Side-chain changes in a nanobody against a Selenomonadaceae beta-D-galactosidase

The starting design was a 122-residue nanobody (VHH) with no well-defined seat on its target, a beta-D-galactosidase from Selenomonadaceae, of which the sequence here may be a single domain. Every structure and binding outcome below was computed, and none has been checked by experiment.

Target sequence: MVLGKIKEVSSGFTKFPEAIRKALFFLAEHNFNEMKDGTYPIDGKNSYAILQRYTTRLPESGKPEAHRQYVDIQYMVRGQEELGWCPLNPELIEVAPYDIDKDIVFYERLVPGSSVVLDEGTFAVLYPADVHRPCGSLDGKLAPVTKVVVKIAVDYIK

Starting nanobody: EVQVVESGGGLVQPGGSLRLSCAASGFTLSSSTYSLGWYRQAPGNQHERVAIIYNNGDIKYPDSVKGRFTISRDNAKNTGYLQMNSLKSEDTAVYYCATFRVVSRSEYEEYWGQGTQVTVSS

Predicted starting complex, target first:
Amino acid sequence: MVLGKIKEVSSGFTKFPEAIRKALFFLAEHNFNEMKDGTYPIDGKNSYAILQRYTTRLPESGKPEAHRQYVDIQYMVRGQEELGWCPLNPELIEVAPYDIDKDIVFYERLVPGSSVVLDEGTFAVLYPADVHRPCGSLDGKLAPVTKVVVKIAVDYIK
Amino acid sequence: EVQVVESGGGLVQPGGSLRLSCAASGFTLSSSTYSLGWYRQAPGNQHERVAIIYNNGDIKYPDSVKGRFTISRDNAKNTGYLQMNSLKSEDTAVYYCATFRVVSRSEYEEYWGQGTQVTVSS
């Protein structure tokens, strides 16, 4: 998992593969607050953004998830959420088996569990080995958020 | 309404065999939308998955039952099966079939049967 601020992307402190760098520049160059929920292409069929608005939920009411075919970049446009995380490992118990059509698997709990706060302007790059529990409320306070999830096909990353 | 109902449990001696059935209604087991799994729970333990058919048809078993248990489907009967051979006392548990569908990025549906007891004792 790689955490960063979108304002710092142009400074070049962290080297990313081209596909990820292109996606981060796309995030930096758009005013998503003025855009509608939906899917926006970035680079053909291999890279796209999903703009979504929702209310956070209690962290334990969500299940940790992973993806096998796509890398996620989760970018907080407005509001904040807790992002739970652990590395993929043999101790994880699947509760919903991998769904190939949606490229998602769910786990019972994080093992070991860590968390970070995605606040406004923060992004997380999540690889297939990054098990994550998104959409978590902070301090039990359910709140609205605006988030962009970029999907980048693993085979597209150079 | 999506439902699954198990049958075929019972008492069997070590080294014996049982075939469990999972009757499905409200969905098609051969659909690329639903995964089908068999789970077991012994007293004091968590659920253990003993067989899975993923929504793409791929099948997996844990090492504890690999080579002894076989999951299958009969599409004409909309019924799943768990063939359990070379049964051991540690296979004693309540066995559940369950089906799963992913609805969205953070939501899934799960449907569980009521369970069927399998007891392996001499």

Residues are numbered sequentially along each chain, not by an antibody scheme. All changes were in the binder, and each mutant was built on and compared with the baseline, meaning the best design up to that point.

What p.Asn55Tyr did to predicted binding, relative to the starting design, was reduce it. The change replaced a small amide in CDR2 with a large aromatic ring, which offers more surface to bury. Neither version could be placed reliably on the target, so there were no trustworthy contacts to explain the loss.

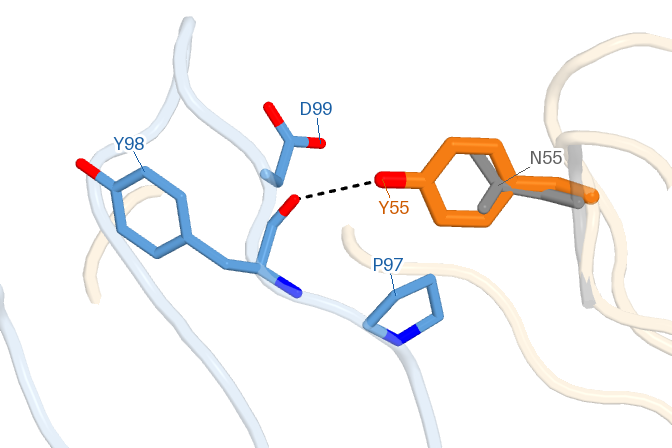
The p.Asn55Tyr site near target Pro97, Tyr98 and Asp99, with the old binder laid onto the new pose and, as in all close-ups, the old side chain gray, the new one orange and target residues blue. Here and below, any dashes link polar atoms that lie close in one sampled model; only those that persist from model to model count as bonds in the text.

Where p.Glu107Trp was made, the nanobody's predicted affinity slipped. CDR3 lost a negative charge and gained a bulky indole. Tryptophan often anchors an interface when it has a hollow to fill, but the docking stayed uncertain and no such partner could be identified.

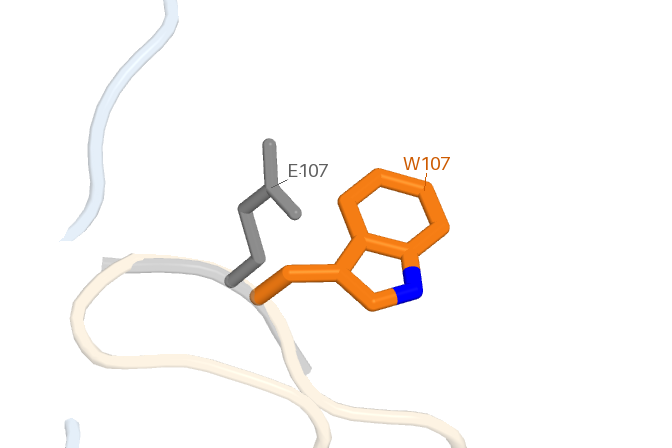
The p.Glu107Trp site, with no target residue close enough to be drawn.

The next mutant was p.Tyr54Arg + p.Arg105Tyr, and modelled binding was diminished by it. In effect a ring and a positive charge traded places between CDR2 and CDR3, leaving the overall composition as it was. With the binder still unsettled on the target, the loss could not be assigned to either change.

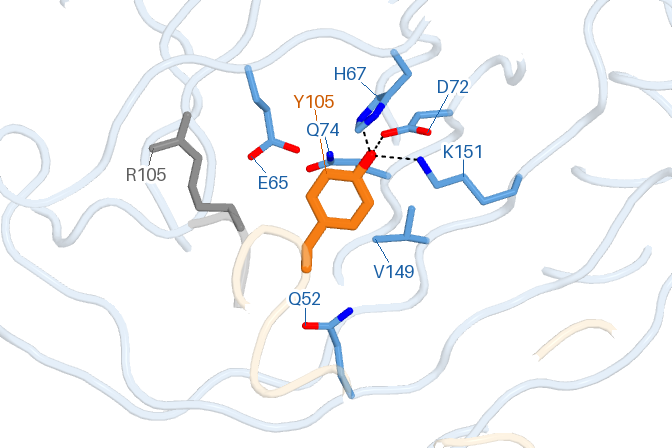
The p.Arg105Tyr site among target residues including Gln52, Glu65, His67 and Lys151, with the old binder laid onto the new pose.

Against the baseline, p.Tyr54His + p.Glu107Phe was predicted to make a poorer binder. It put a smaller, more polar ring in CDR2 and a hydrophobic ring in place of the CDR3 acid. No dependable orientation emerged from which to read the effect of either.

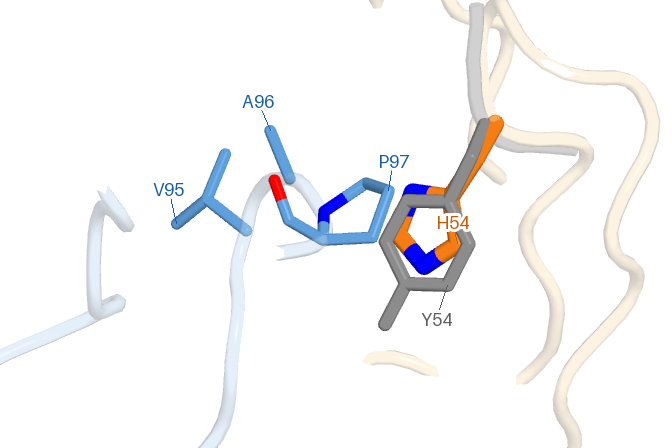
The p.Tyr54His site beside target Val95, Ala96 and Pro97, with the old binder laid onto the new pose.

The effect of p.Glu107Gly was to lower computed binding. Glycine removes the side chain and frees the backbone, which can make a loop more costly to order. Since the much larger tryptophan had also lost ground here, removal of the glutamate may have been the common factor, though the placement was too uncertain to support that.

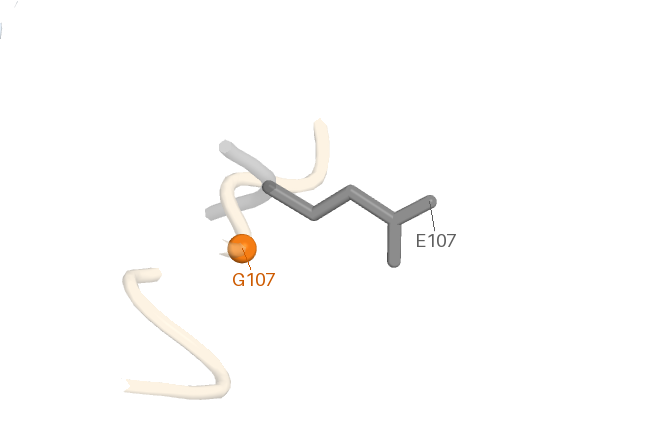
The p.Glu107Gly site, with no target residue within drawing distance.

With p.Thr33Val + p.Val102Ile in place, predicted affinity fell. Both changes were conservative, swapping a hydroxyl for a methyl in CDR1 and adding a carbon to a branched side chain in CDR3. The extra hydrophobicity did not settle the nanobody onto a site, and the cause of the drop remained unclear.

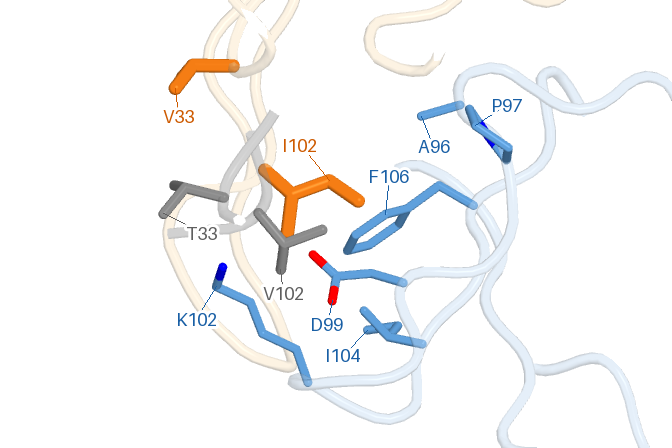
The p.Thr33Val + p.Val102Ile sites with target Ala96, Pro97, Asp99, Lys102, Ile104 and Phe106.

When p.Asn55Pro was examined, binding was computed to weaken. Proline restricts the backbone and removes its amide hydrogen, while asparagine is comfortable in many tight turns. CDR2 may have preferred asparagine for that reason, which would also fit the tyrosine result, but there was no reliable interface to check this against.

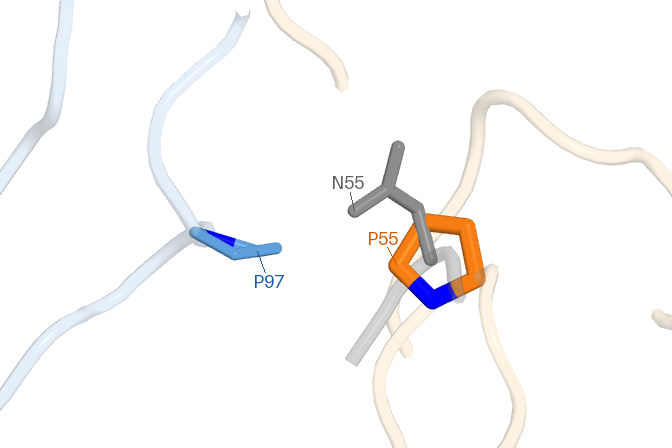
The p.Asn55Pro site near target Pro97, with the old binder laid onto the new pose.

Compared with the baseline, p.Asn55Asp + p.Glu107Val was expected to bind less well. CDR2 gained a negative charge with little change of shape, and CDR3 gave one up for a small hydrophobic group. The position on the target remained ambiguous, so contacts offered no explanation.

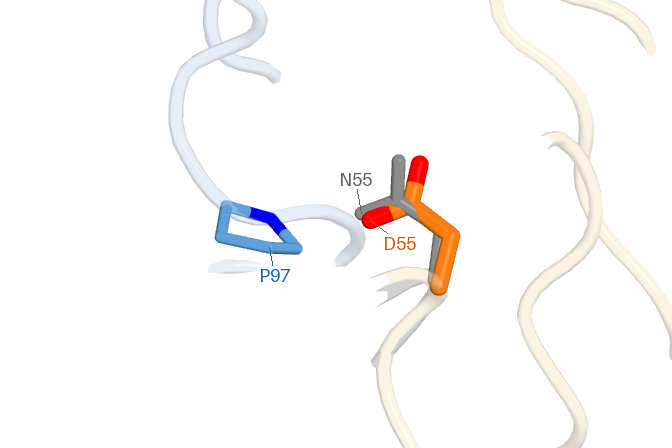
The p.Asn55Asp site near target Pro97, with the old binder superposed on the new pose.

What p.Tyr54Phe did was reduce predicted binding. This CDR2 change kept the ring and removed only the hydroxyl. That hinted at some value in the hydroxyl, although neither model was firm enough to assign it a partner.

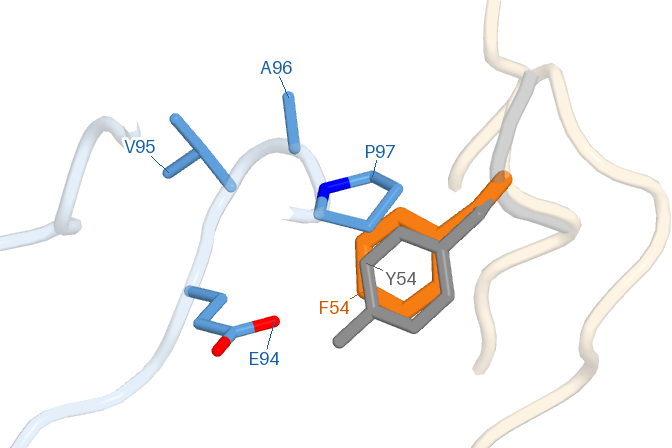
The p.Tyr54Phe site along target Glu94, Val95, Ala96 and Pro97, with the old binder laid onto the new pose.

Where p.Tyr54Phe + p.Ser106Asp was introduced, modelled affinity declined. Adding a carboxylate to CDR3 did not rescue the phenylalanine mutant or give it a definite docking, and the aspartate's own effect could not be read. The starting design remained the baseline.

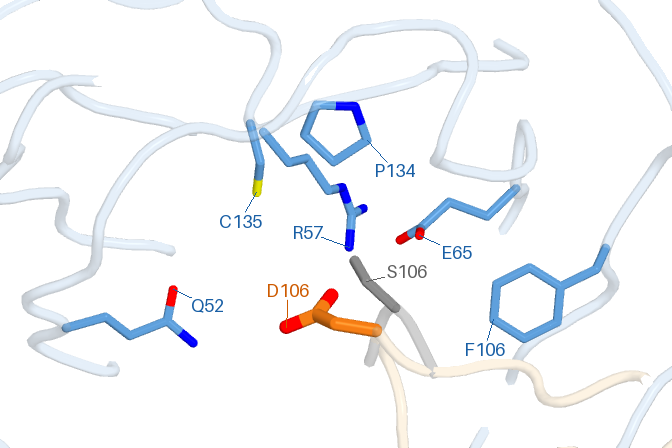
The p.Ser106Asp site with target residues including Gln52, Arg57, Glu65 and Phe106.

Next came p.Tyr34Asn + p.Arg105Tyr, and predicted binding was greatly enhanced. The nanobody now took up a defined position. In CDR3, Tyr105 lay against target Ile50 and hydrogen-bonded to target Gln52, both on a strand. In CDR1, Asn34 only grazed the target loop at Ala96, Pro97 and Asp99.

Tyrosine suits that strand because it offers a ring to an aliphatic side chain and a polar group to the neighbouring amide. The smaller residue at binder position 34 may also have let the target loop approach. Neither change was tested alone, however, and Tyr105 had not been enough when paired with Arg54, so the credit belonged to the pair. Both were carried forward.

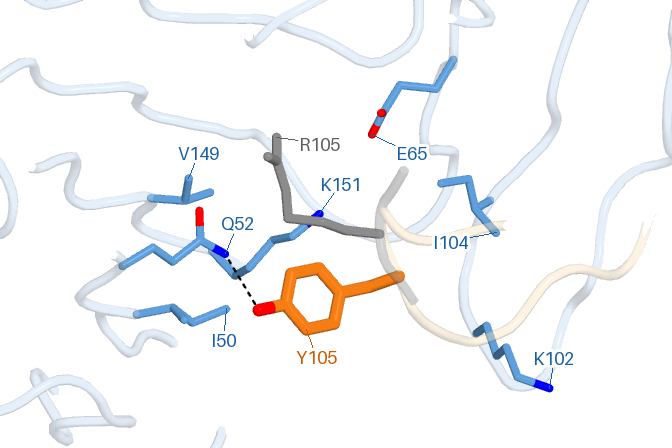
The p.Arg105Tyr site with target residues including Ile50, Gln52, Val149 and Lys151.

Against this new baseline, p.Tyr105Arg + p.Ser106Asp was predicted to leave a poorer binder. Arg105 rested against target Tyr70, giving up the tyrosine's contacts with target Ile50 and Gln52. Binder Ser106 had hydrogen-bonded to target Glu65, whereas Asp106 formed a salt bridge with target Lys151 but sat close to the like charges of target Glu65 and Asp72. Either the lost ring or the crowding of acids could have been responsible, and the mutant was set aside.

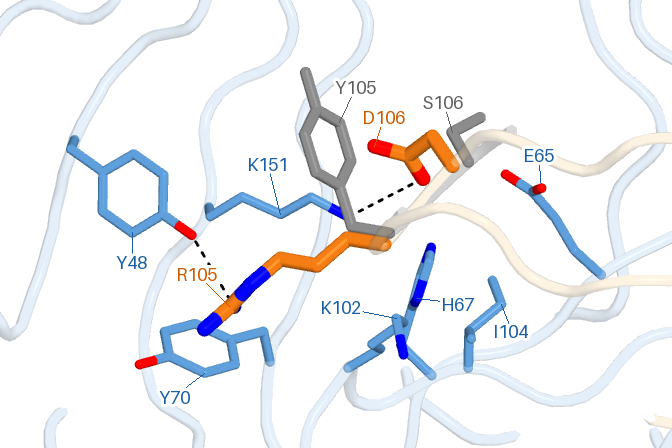
The p.Tyr105Arg + p.Ser106Asp sites with target residues including Glu65, His67, Tyr70 and Lys151.

What p.Val102Ile + p.Ser106Asp did to computed binding was improve it. Binder Val102 had touched target Lys102 and Phe106, and the longer isoleucine kept these while also reaching target Ala96 and Ile104. Binder Asp106 gave up the serine's hydrogen bond to target Glu65 and only brushed that residue and target Gln52, Ile104 and Phe106.

Better filling of a largely nonpolar patch seemed the likelier source of the gain, though no mutant separated the changes. Each had appeared earlier in losing combinations, so their value probably depended on their neighbours and on the binder already being seated. Both joined the baseline.

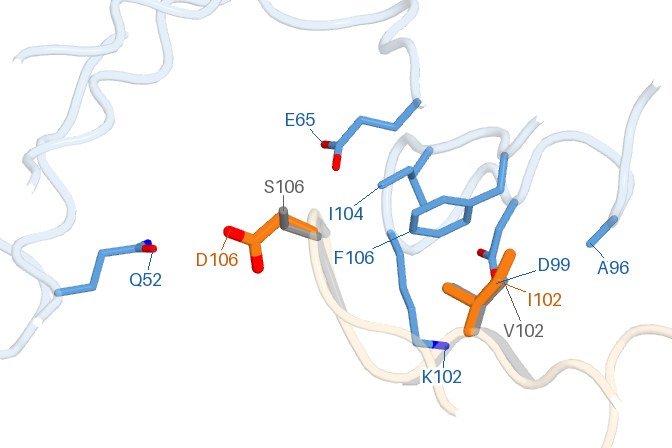
The p.Val102Ile + p.Ser106Asp sites with target residues including Glu65, Ala96, Lys102, Ile104 and Phe106.

Where p.Ser35Thr was made, predicted affinity dropped sharply. Ser35 in CDR1 had hydrogen-bonded to the backbone of target Val95. Threonine leaned on target Ala96 instead, and binder Ile52 in CDR2 lost its contact with Val95. Threonine still has a hydroxyl, so the likely trouble was its extra methyl, which could have spoiled the close approach that a bond to the main chain requires. Serine was retained.

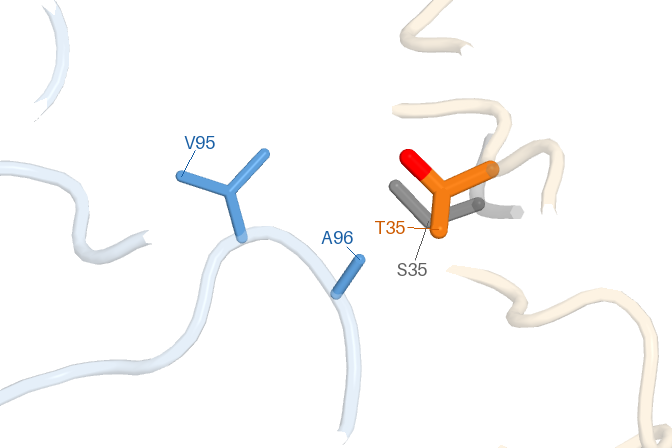
The p.Ser35Thr site beside target Val95 and Ala96.

The change p.Tyr108Leu was then examined, and it strengthened modelled binding. Tyr108 in CDR3 had lain against target Lys63 and Phe106 and hydrogen-bonded to the backbone of target Ser61 and Lys63. Leucine kept the nonpolar contacts without those bonds, and binder Glu110 came into contact with target Lys63. Meanwhile binder Tyr54 and Phe100 drew away from target Ala96, and Phe100 from target Phe106 as well.

With these losses, the contacts did not fully explain the gain. Perhaps a compact aliphatic group fitted better between the lysine's hydrocarbon stem and the phenyl ring, leaving room for Glu110. Leu108 was carried forward.

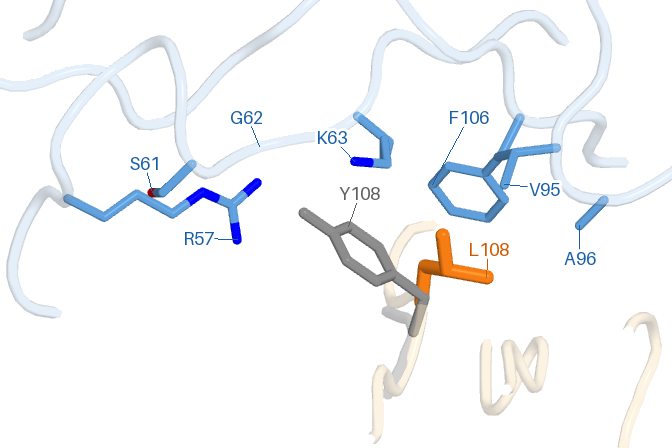
The p.Tyr108Leu site with target residues including Ser61, Gly62, Lys63 and Phe106.

Relative to that baseline, p.Tyr105Arg + p.Leu108Tyr was predicted to give a far poorer binder. Tyr105 had been lying against target Ile50 and Lys151 and bonding to target Gln52. Arginine turned elsewhere, hydrogen-bonding to target Tyr48 and touching target Lys102. The restored Tyr108 contacted target Arg57, Lys63 and Phe106 and bonded to the Lys63 backbone, while binder Phe100 picked up target Lys63, Ala96 and Phe106.

These added contacts did not compensate. Because the fall was larger than the gain leucine had brought, losing Tyr105 probably contributed, consistent with a preference for a neutral ring beside an isoleucine and a lysine. Neither change was kept.

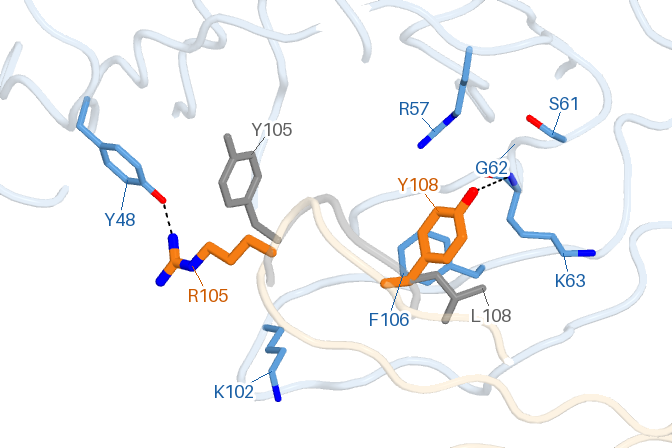
The p.Tyr105Arg + p.Leu108Tyr sites with target residues including Tyr48, Arg57, Lys63, Lys102 and Phe106.

The effect of p.Ile52Tyr + p.Ser104Tyr was a steep reduction in predicted binding. Binder Ile52 had rested on target Val95, while Ser104 in CDR3 had only skimmed target Lys102 and Ile104. With both tyrosines present, the nanobody could no longer be placed with any certainty. A ring may have been too bulky for the fit against Val95, but crowding at binder position 104 was also possible. The baseline stood.

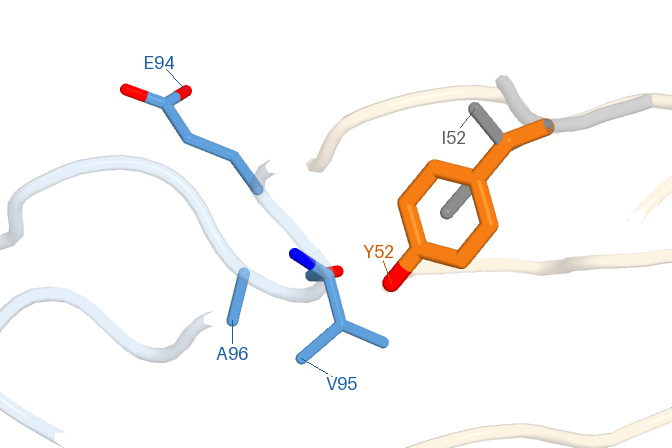
The p.Ile52Tyr site near target Glu94, Val95 and Ala96, with the mutant laid onto the earlier design's pose.

With p.Ser35Phe + p.Tyr54Ser, computed affinity fell a long way. Binder Phe35 lay across target Ala96, Pro97 and Asp99, without the serine's bond to the Val95 backbone. Binder Tyr54 had bonded to the backbone of target Glu94 and leaned on target Pro97, but Ser54 found no lasting partner.

The whole nanobody shifted. Its framework Tyr39 left target Glu108 for the backbone of target Val95, its Arg49 exchanged a bond to the backbone of target Glu94 for a salt bridge with that residue, and its Asn34 gained a hydrogen bond to target Asp99. Adding bulk at one point while removing it at another plausibly put the binder out of register with the loop, though the blame could not be divided. This mutant was not kept.

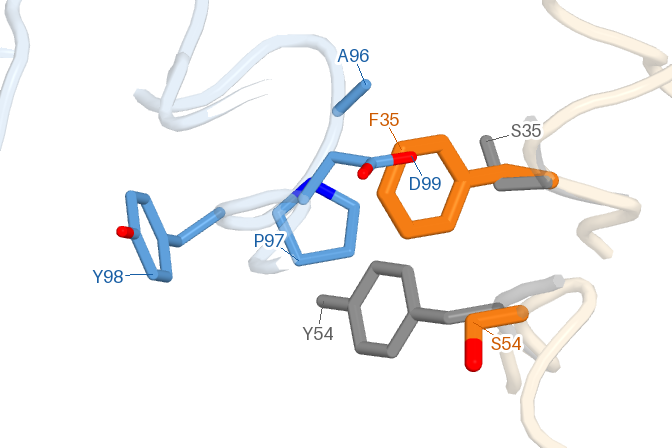
The p.Ser35Phe + p.Tyr54Ser sites with target Ala96, Pro97, Tyr98 and Asp99, with the old binder laid onto the new pose.

The best design overall was therefore p.Tyr34Asn + p.Val102Ile + p.Arg105Tyr + p.Ser106Asp + p.Tyr108Leu. It had a confidently modelled interface and was predicted to bind far better than the starting nanobody.

Final nanobody: EVQVVESGGGLVQPGGSLRLSCAASGFTLSSSTNSLGWYRQAPGNQHERVAIIYNNGDIKYPDSVKGRFTISRDNAKNTGYLQMNSLKSEDTAVYYCATFRIVSYDELEEYWGQGTQVTVSS

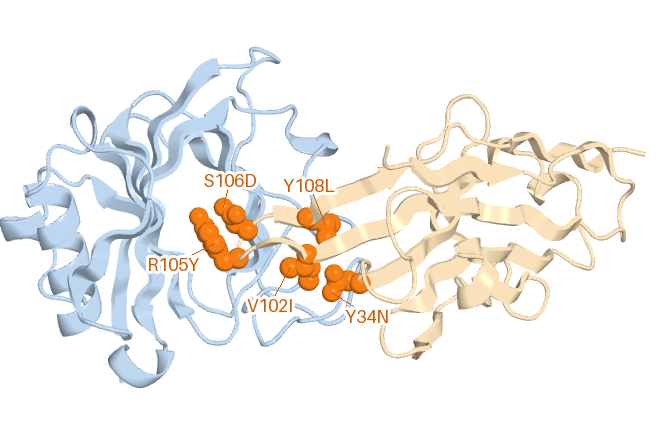
The whole final complex, with the target pale blue, the binder pale orange and the side chains that differ from the start shown as orange spheres.

Taken together, the predictions favored a binder that fitted closely along the target loop from Glu94 to Pro97 and bonded to its backbone. That meant a small, unbranched hydroxyl at binder position 35 for the main chain of target Val95, with hydrophobic binder Ile52 and Phe100 against the same valine. Binder Tyr54 supplied a ring for target Pro97 and a bond to the Glu94 backbone. The framework took part too, with Tyr39 hydrogen-bonding to target Glu108 and Arg49 pairing with that acid while also bonding to the Glu94 backbone. Binder positions 39, 49 and 100 were never varied, so their roles rested on the model alone.

In CDR3, the favored design had a branched aliphatic residue at 102 for the patch of target Ala96, Lys102, Ile104 and Phe106, and a tyrosine at 105 for target Ile50, Gln52 and Lys151. Leucine was preferred to tyrosine at binder position 108, against target Lys63 and Phe106, with binder Glu110 forming a salt bridge to that lysine. Binder Asn34 and Asp106 arrived in successful pairs but made only light contact, leaving their own worth unresolved.

The predictions argued against enlarging binder Ser35, even by a methyl, and against combinations that restored Arg105, stripped the ring from position 54 or put tyrosines at both 52 and 104. Changes at binder positions 55 and 107 never helped, though they were tried only before the nanobody had a defined seat. Above all, the models favored snug nonpolar contacts from CDR3 with the hydrogen bonds to the backbone of target Glu94 and Val95 left intact.